# Designing a nanobody against UPF0235 protein ED208_08340

An arginine near the N-terminus stands out on the gammaproteobacterial UPF0235 protein ED208_08340. It sits in a β-strand and offers a binder both a positive charge and a long side chain to lie against.

Target sequence: MSAPLRLPLKVAPKASRNAVTGWMGETLKLSVTVAPEKGKANQAVVDLLCEVLHLPKSAVRIVRGETSTSKLAEIDGLDAQELHRRLSR

Starting nanobody: QVQLQESGGGLVQAGGSLRLSCAVSGSIYSIEFADWYRQAPGKQRELVASLSSGGRTNYADSVKGRFTITRDNAKNTVYLQMNSLKPEDTAVYYCHALLVDRRDDDDFSLYWGQGTQVTVSS

In silico complex, binder last:
Amino acid sequence: MSAPLRLPLKVAPKASRNAVTGWMGETLKLSVTVAPEKGKANQAVVDLLCEVLHLPKSAVRIVRGETSTSKLAEIDGLDAQELHRRLSR
Amino acid sequence: QVQLQESGGGLVQAGGSLRLSCAVSGSIYSIEFADWYRQAPGKQRELVASLSSGGRTNYADSVKGRFTITRDNAKNTVYLQMNSLKPEDTAVYYCHALLVDRRDDDDFSLYWGQGTQVTVSS
């Protein structure tokens, strides 16, 4: 399948660290240290996901909720099973 | 509160056809995109077909040319048309969809349906 994985996110800005903080159903909870202005939170979210999933920046994008704490990411090169496997470490 | 429900499964002879439906309960949610998965006994759940919000479709190689995913926005329903069914298509079929609150476009989540059994006899 060539379709990207779509992952709902809940993002807490102005946190003490950039981290994956857990799951809320199928929504992944994240924290980022940056303030939520002019796309800086979105870039921090993309950077964090690429780091924890071991993906290039080109594989991850925010496609809904650019100005919201509720965001939708598209992720190339993973399925849901592999996503969960990579996040368990 | 929100329910995503599959229907249209059943028993069919090889070579036959079924149409599965995936609908959301209530009027406040819309389906932005949806995928169909299936799981046969003792196997991992596998993606069968996907439909993007823009209408782009993708299919597993095992079903290409036989299965078609479509959407009826007026009915807020996604369909899987399954033709030329084979015994190896026997599985529970699940809908997995992003539901968006029509009142607040930033209020959305992914949901699984309960599954519908498809059994293809030889």
């Amino acid at each position: 399948m060539s379709a990207p994985l779509r992952l709902p996110l809940k993002v807490a800005p102005k946190a003490s660290r950039n981290a994956v903080t857990g799951w809320m159903g199928e929504t992944l909870k994240l924290s980022v240290t940056v303030a939520p202005e002019k796309g800086k939170a979105n870039q921090a979210v993309v950077d964090l996901l690429c780091e924890v999933l071991h993906l290039p920046k080109s594989a991850v994008r925010i496609v809904r909720g650019e100005t919201s704490t509720s965001k939708l990411a598209e992720i190339d090169g993973l399925d849901a099973q592999e996503l969960h496997r990579r996040l368990s470490r | 509160q929100v329910q995503l429900q599959e229907s249209g499964g059943g028993l069919v002879q090889a070579g036959g056809s079924l149409r599965l439906s995936c609908a959301v309960s209530g009027s406040i949610y819309s389906i932005e995109f949806a995928d169909w998965y299936r799981q046969a006994p003792g196997k991992q759940r596998e993606l069968v077909a996907s439909l993007s919000s823009g209408g782009r479709t993708n299919y597993a190689d095992s079903v290409k040319g036989r299965f078609t995913i479509t959407r009826d926005n007026a009915k807020n329903t996604v369909y899987l048309q399954m033709n030329s069914l084979k015994p190896e298509d026997t599985a529970v079929y699940y809908c997995h969809a992003l539901l968006v609150d029509r009142r607040d476009d930033d209020d959305f989540s992914l949901y699984w349906g309960q599954g519908t059994q498809v059994t293809v006899s030889s």

Every structure and binding effect described here is computed, not measured. Numbering is sequential along each chain and follows no antibody scheme.

That arginine, R6, initially meets the binder's F33. The binder's E32 and D105 pair with target R64, while H96 and W112 hydrogen-bond to target E26. Each round makes substitutions in the baseline, the best design so far.

## Round 1: N58L/L98P/S109R

In the binder, CDR2's N58 rests on target A3, while CDR3's L98 meets target L72 and S109 grazes target T27. N58L/L98P/S109R likely favors complex formation and becomes the baseline.

The pose shifts. L58 reaches M1, P98 contacts both R6 and L72, and R109 has no steady partner. Binder D35 gains a salt bridge to R6, and binder L51 a backbone hydrogen bond to it. Fuller engagement of R6 may outweigh the hydrogen bonds lost at target E26 and R64.

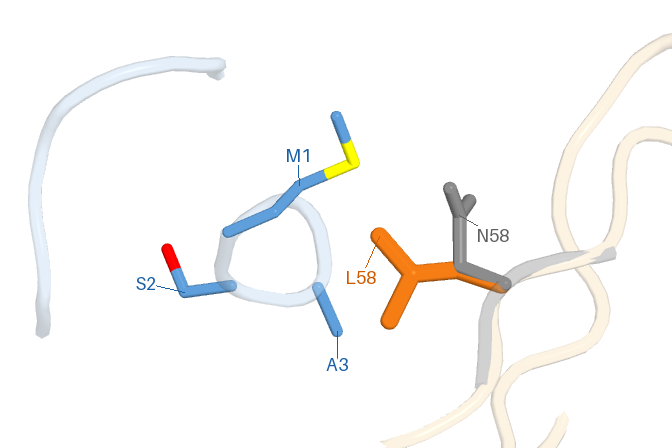
N58L near target M1, S2 and A3, with the old binder laid onto the new pose; close-ups show old side chains gray, new ones orange and target residues blue. Throughout, dashed lines are the polar contacts of just the one model drawn; the text counts only contacts that most of the models share.

## Round 2: P98V/R109N

Binder P98 lies against target R6 and L72, while R109 has no lasting contact. Versus the baseline, P98V/R109N is predicted to bind far worse.

V98 keeps L72 but loses R6, and N109 finds no partner. Proline's ring may supply both fit and loop rigidity, although the substitutions are not separated here.

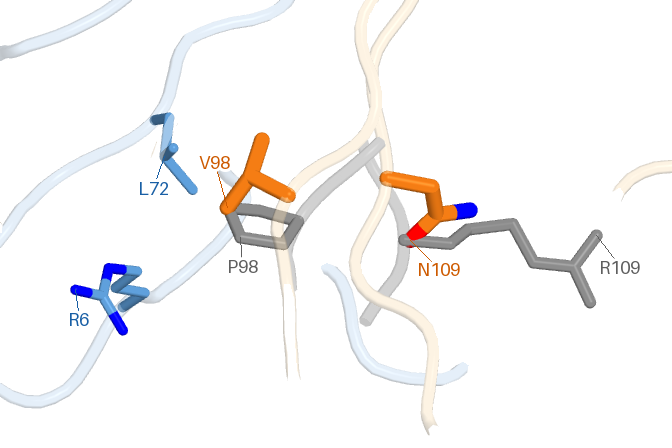
P98V/R109N with target R6 and L72.

## Round 3: S52A/F108N/L110H

CDR2's S52 hydrogen-bonds to target R6. In CDR3, F108 covers target P8, R64, K71 and L72, and L110 touches P8. The computed call on S52A/F108N/L110H is unfavorable.

A52 moves against P4, N108 hydrogen-bonds to R64 but leaves K71, and H110 hydrogen-bonds to R6's backbone. These polar gains may not repay the lost serine hydroxyl and nonpolar surface.

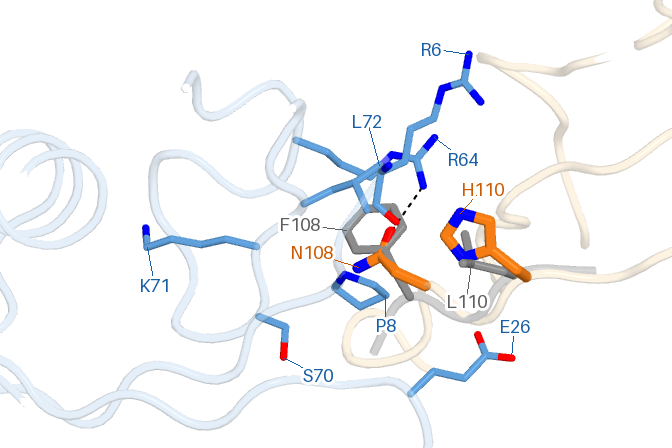
F108N/L110H with target R6, P8, E26, R64 and L72.

## Round 4: L58Y/F108I

Binder L58 touches target M1, and F108 spans target P8, R64, K71 and L72. L58Y/F108I is predicted to enhance affinity and becomes the baseline.

Y58 extends across M1, S2 and A3. I108 gives up P8 but keeps the rest and adds a backbone hydrogen bond to S70. Broader coverage of the N-terminus, a closer fit in CDR3, or both could explain the gain.

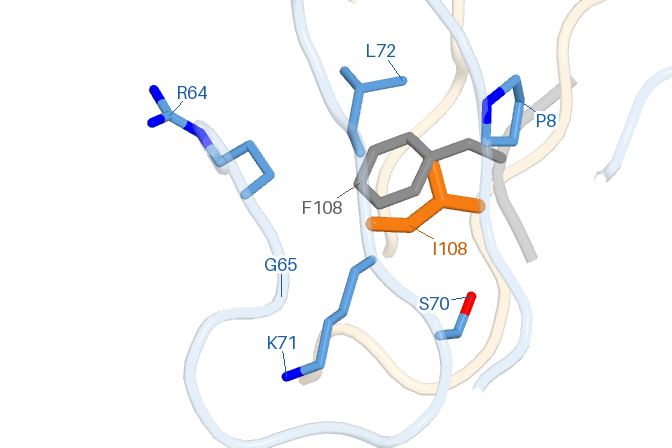
F108I with target P8, R64, S70, K71 and L72.

## Round 5: S30I/D107F

CDR1's S30 has no steady partner, and CDR3's D107 only brushes target S70. S30I/D107F likely leaves complex formation about the same, so the baseline stays.

I30 remains unengaged, while F107 settles against K10, M24 and S70. Extra contact does not automatically bring a predicted gain.

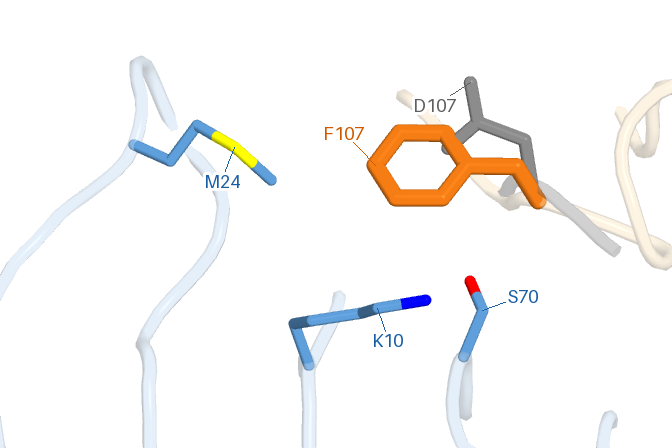
D107F with target K10, M24 and S70.

## Round 6: P98V/D107F/R109N

Binder P98 meets target R6 and L72, D107 skims target S70, and R109 skims target P8 and T27. Against the baseline, P98V/D107F/R109N is expected to bind much worse.

V98 again loses R6. F107 now lies on R64, K71 and L72, the patch used by binder I108, which loses its bond to S70. Losing the proline and disturbing CDR3 may both contribute.

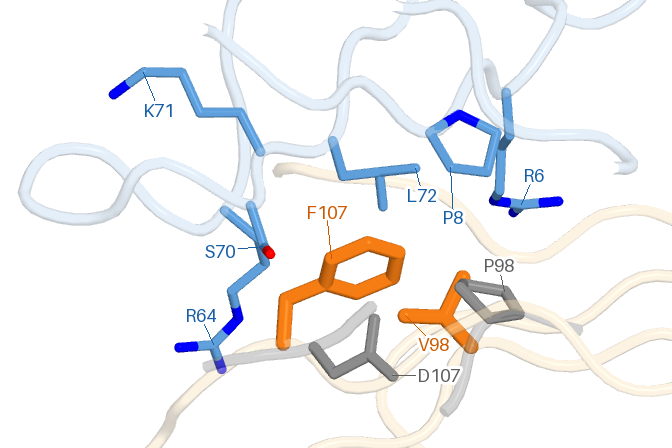
P98V/D107F with target R6, R64, S70, K71 and L72.

## Round 7: D107F/R109N/L110A

Binder D107 and R109 touch the target only lightly, whereas L110 rests on target P8 and E26. For D107F/R109N/L110A, the prediction is strongly unfavorable.

F107 and N109 make only glancing contact, A110 has no steady partner, and binder I108 again loses its bond to S70. This end of CDR3 appears to loosen.

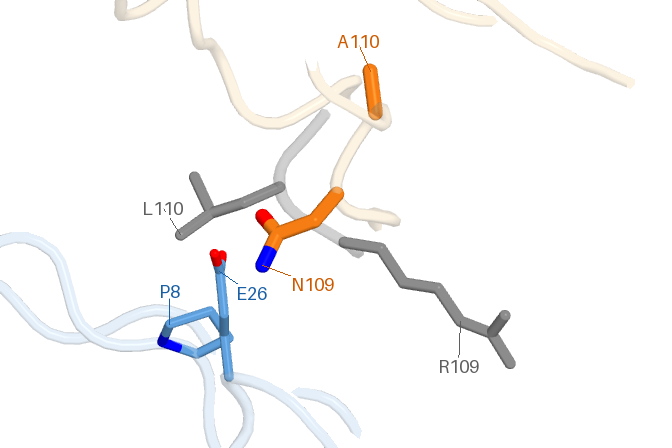
L110A/R109N near target P8 and E26, with the old binder laid onto the new pose.

## Round 8: R109N/L110A

Binder R109 grazes target P8 and T27, and L110 leans on P8 and E26. R109N/L110A is modelled as roughly affinity-preserving, and the baseline stays.

N109 hydrogen-bonds to T27 and A110 keeps E26. Binder D107 gains a salt bridge to K10, and W112 a hydrogen bond to E26, perhaps compensating for the lost leucine. Round 7 differs only by D107F, so that substitution is costly in this background, despite being tolerated in round 5. Tolerance of N109 here also points toward P98V in round 2.

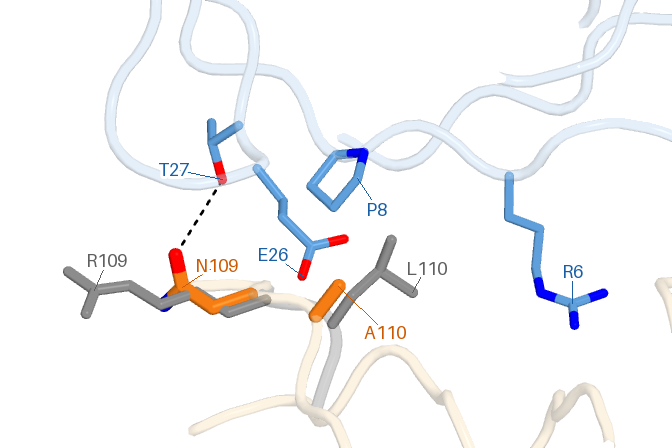
L110A/R109N with target P8, E26 and T27.

## Round 9: E32Y/R56K

CDR1's E32 forms a salt bridge with target R64. CDR2's R56 pairs with target D76 but sits near the positive R61. E32Y/R56K likely has little effect on complex formation and is not kept.

Y32 lies against R64, and K56 has no steady contact. Packing may replace the first salt bridge, while relief from repulsion may offset losing the second.

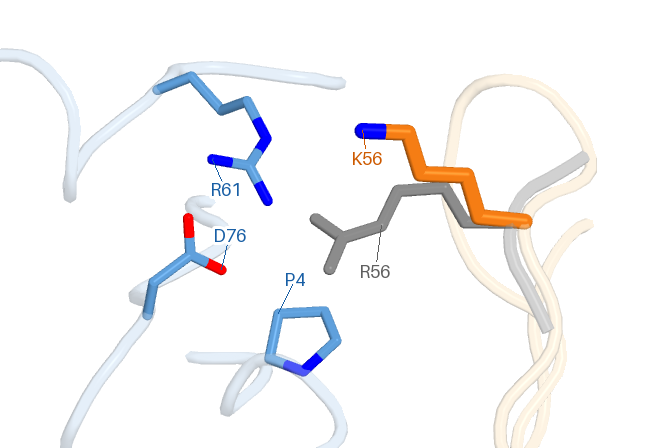
R56K with target P4, R61 and D76.

## Round 10: D35F/L51F

CDR1's D35 pairs with target R6, and CDR2's L51 hydrogen-bonds to it through the backbone. Compared with the baseline, D35F/L51F is predicted to bind far worse.

The complex cannot be modelled with confidence, so its contacts are unknown. Replacing the arginine's negative partner with a bulky ring is a plausible cause.

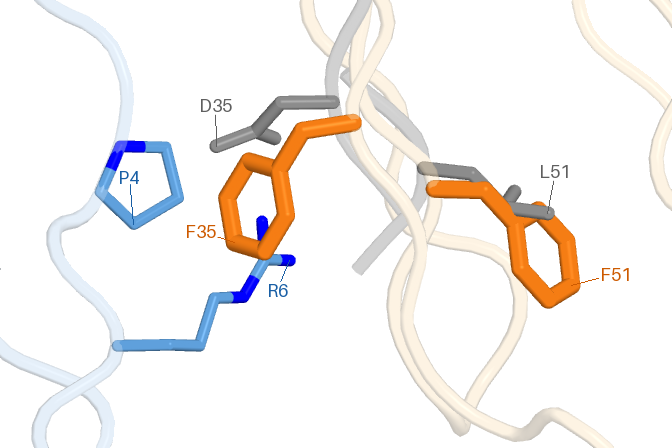
D35F/L51F with target P4 and R6.

## Round 11: D35G/R56H/I108T

Binder D35 and R56 pair with target R6 and D76 respectively, while I108 covers target R64, K71 and L72. The computed verdict on D35G/R56H/I108T is strongly unfavorable.

Again no reliable pose emerges. Glycine adds no bulk, so the missing charge at position 35 is a shared suspect with round 10, though the other substitutions may matter.

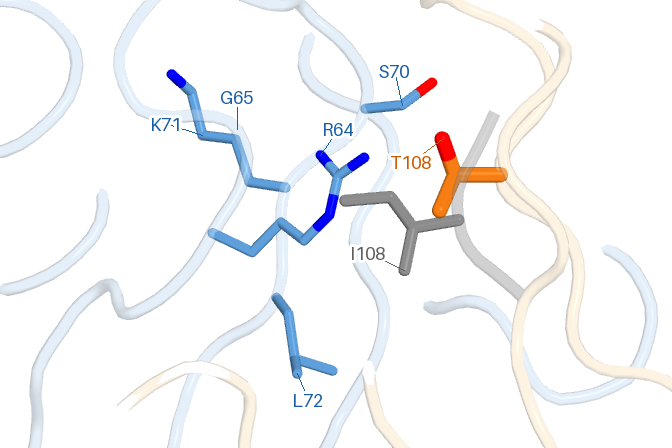
I108T with target R64, S70, K71 and L72.

## Round 12: F33W/S53N/D105N

CDR1's F33 contacts target R6, R64 and L72. CDR2's S53 touches target V63 and hydrogen-bonds to E74 through both backbone and side chain. CDR3's D105 hydrogen-bonds to target G65 and S68, near the negative E66. F33W/S53N/D105N is predicted to lower affinity.

W33 keeps the same partners, but N53 loses the side-chain bond to E74 and N105 merely brushes S68. The lost hydrogen bonds are a likely cost.

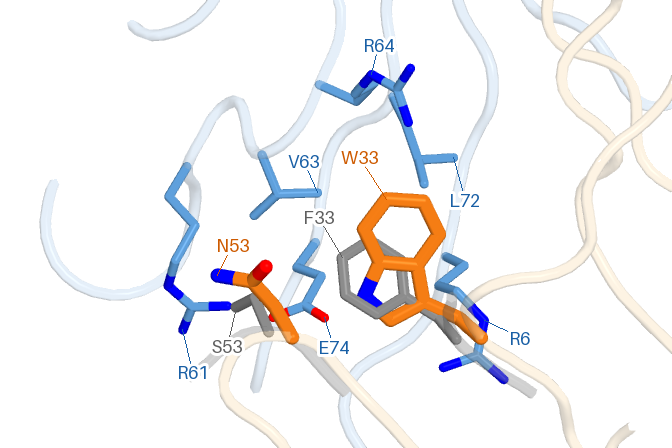
F33W/S53N with target R6, V63, R64, L72 and E74.

## Round 13: F33S/I108F/L110A

Binder F33 and I108 share target R64 and L72, while L110 rests on target P8 and E26. F33S/I108F/L110A likely disfavors complex formation strongly.

No trustworthy pose is found. Earlier designs accommodate F108 and A110 separately, which casts suspicion on removing the ring at position 33, without isolating it.

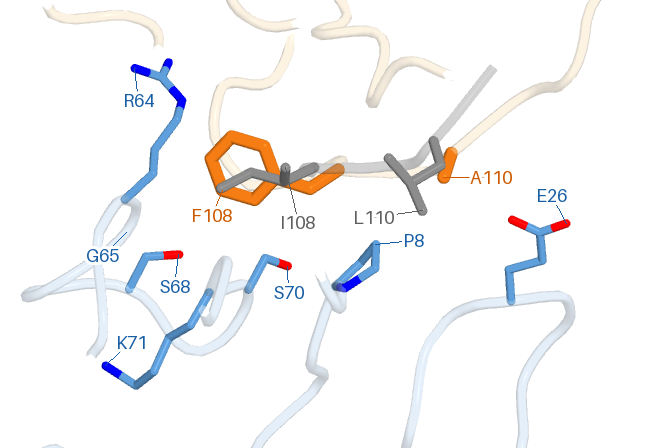
I108F/L110A with target P8, E26, R64, S70 and K71.

## Round 14: S52A/S53P/I108M

Binder S52 and S53 hydrogen-bond to target R6 and E74 respectively, and I108 lies across target R64, K71 and L72. Versus the baseline, S52A/S53P/I108M is expected to bind far worse.

A52 barely reaches R6, and P53 keeps only V63. M108 retains R64 and the S70 bond but leaves K71 and L72. Proline has neither a hydroxyl nor a backbone NH to offer E74, so CDR2 probably loses much of its grip.

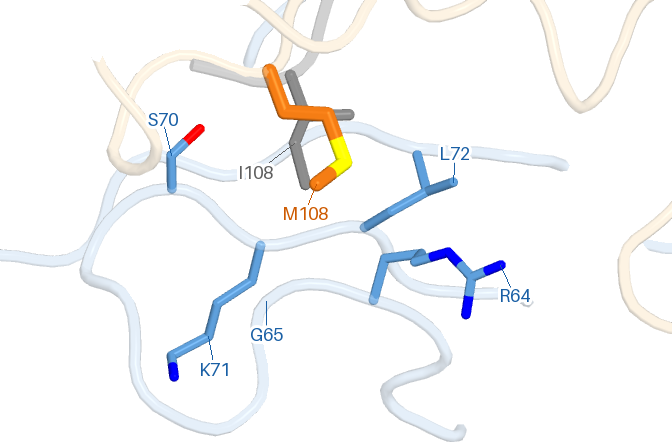
I108M with target R64, S70, K71 and L72.

## Round 15: S50P/L110Y

CDR2's S50 lightly touches target A3 and R6, and L110 sits on target P8 and E26. The predicted effect of S50P/L110Y is strongly unfavorable.

P50 meets A3, and Y110 leaves E26 to hydrogen-bond with R6. Binder F33 loses R64, and I108 loses L72. Proline may distort CDR2, or tyrosine may crowd the area around R6.

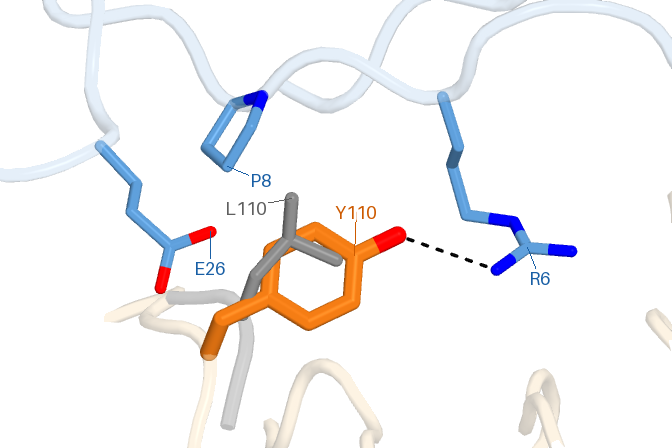
L110Y with target R6, P8 and E26.

## Round 16: F33S/I108F/R109N

Binder F33 lies against target R6, R64 and L72, I108 shares the latter pair, and R109 grazes target P8 and T27. F33S/I108F/R109N is modelled as sharply affinity-lowering.

S33 hydrogen-bonds to R6 but leaves R64 and L72, and binder S52 loses its bond to R6. F108 still covers its patch, while N109 is unengaged. A hydroxyl seems a poor replacement for the ring at position 33.

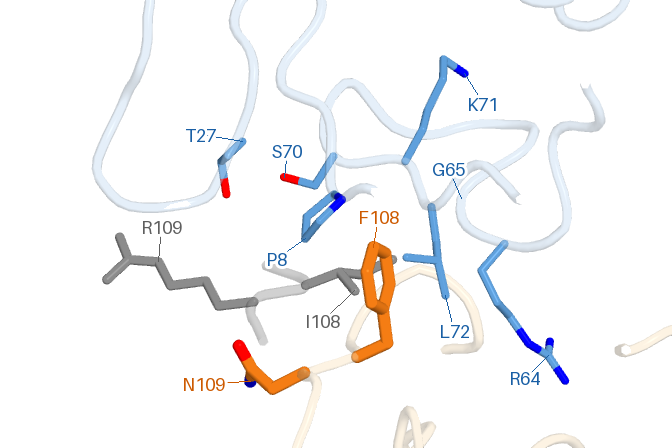
I108F/R109N with target P8, T27, R64, K71 and L72.

## Round 17: L51F/D107I/I108V

Binder L51 bonds to target R6 through its backbone, D107 skims target S70, and I108 bonds to S70 while covering R64, K71 and L72. L51F/D107I/I108V likely disfavors complex formation.

F51 and I107 keep their predecessors' contacts, but V108 retains only L72, suggesting that valine is too short. The intact bond at F51 also strengthens the case against D35F in round 10.

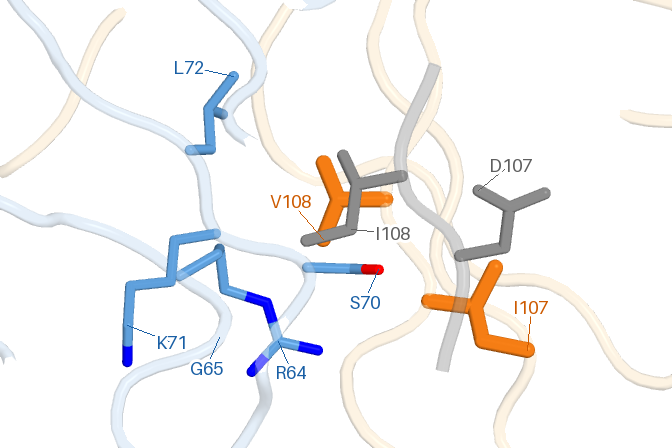
I108V/D107I with target R64, S70, K71 and L72.

## Round 18: F33D/Y58N/I108F

Binder F33 and I108 both meet target R64 and L72, F33 also meets R6, and Y58 covers target M1, S2 and A3. Against the baseline, F33D/Y58N/I108F is predicted to bind much worse.

D33 forms salt bridges with R6 and R64 but approaches the negative E74. Both D33 and F108 miss L72, N58 keeps only A3, and CDR2's serines rearrange. Charge pairing apparently cannot make up for the lost packing.

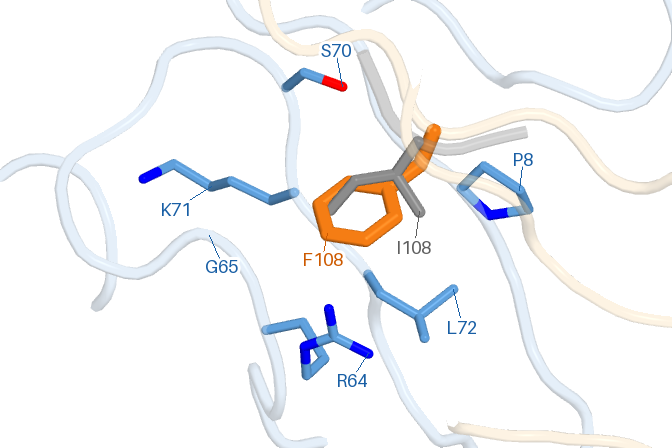
I108F with target R64, S70, K71 and L72.

## Round 19: D35S/Y58R

Binder D35 pairs with target R6, and Y58 lies along the target's N-terminus. The computed call on D35S/Y58R is strongly unfavorable.

S35 offers R6 only a neutral hydrogen bond. R58 pairs with D76 but nears the positive R61, and binder S53 loses its bonds to E74. Both the weaker partner for R6 and the disturbed CDR2 may contribute.

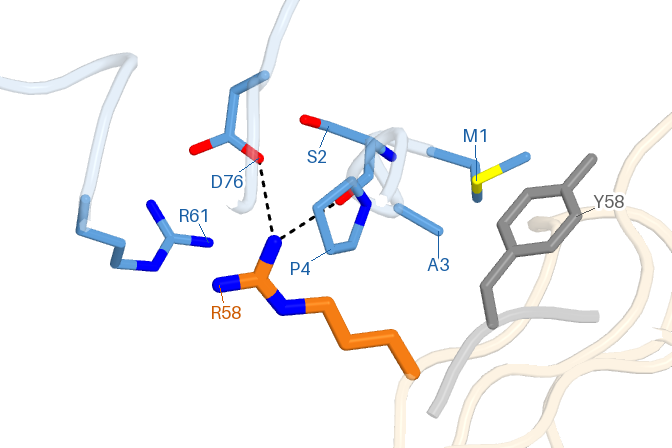
Y58R with target M1, S2, P4, R61 and D76.

## What the predictions favor

The best design is the round 4 baseline, N58Y/L98P/F108I/S109R relative to the start. It has a confidently modelled interface and is predicted to bind far better than the starting nanobody.

Final sequence: QVQLQESGGGLVQAGGSLRLSCAVSGSIYSIEFADWYRQAPGKQRELVASLSSGGRTYYADSVKGRFTITRDNAKNTVYLQMNSLKPEDTAVYYCHAPLVDRRDDDDIRLYWGQGTQVTVSS

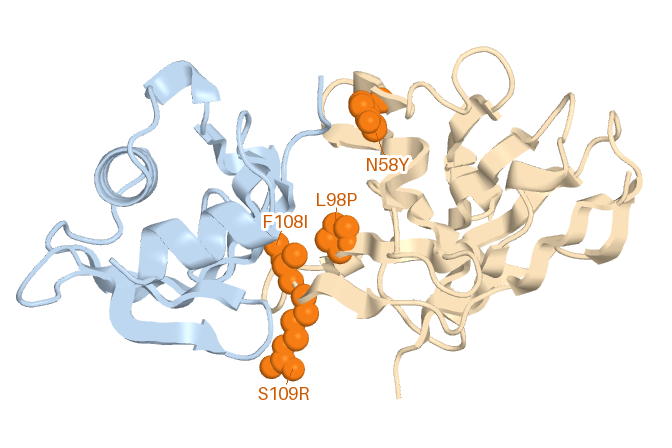
The whole final complex, with the target pale blue, the binder pale orange and side chains that differ from the start as orange spheres.

The predictions favor surrounding target R6 with complementary binder groups: a negative D35, the hydroxyl of S52, the backbone of L51, and the rings of F33 and P98. Target R64, K71 and L72 suit a nonpolar partner at position 108, with isoleucine in the best design. Small, polar S53 suits target E74, D105 holds the loop at target G65 and S68, and aromatic Y58 covers the N-terminus. Binder positions 30, 32, 56, 109 and 110 tolerate some change.

The models argue against removing the charge at 35, putting small polar residues at 33, replacing P98 with valine, shrinking I108, or introducing proline at 50 or 53. Phenylalanine at 107 is risky and depends on its neighbors. Because every round combines substitutions, most of these preferences remain inferences about individual positions.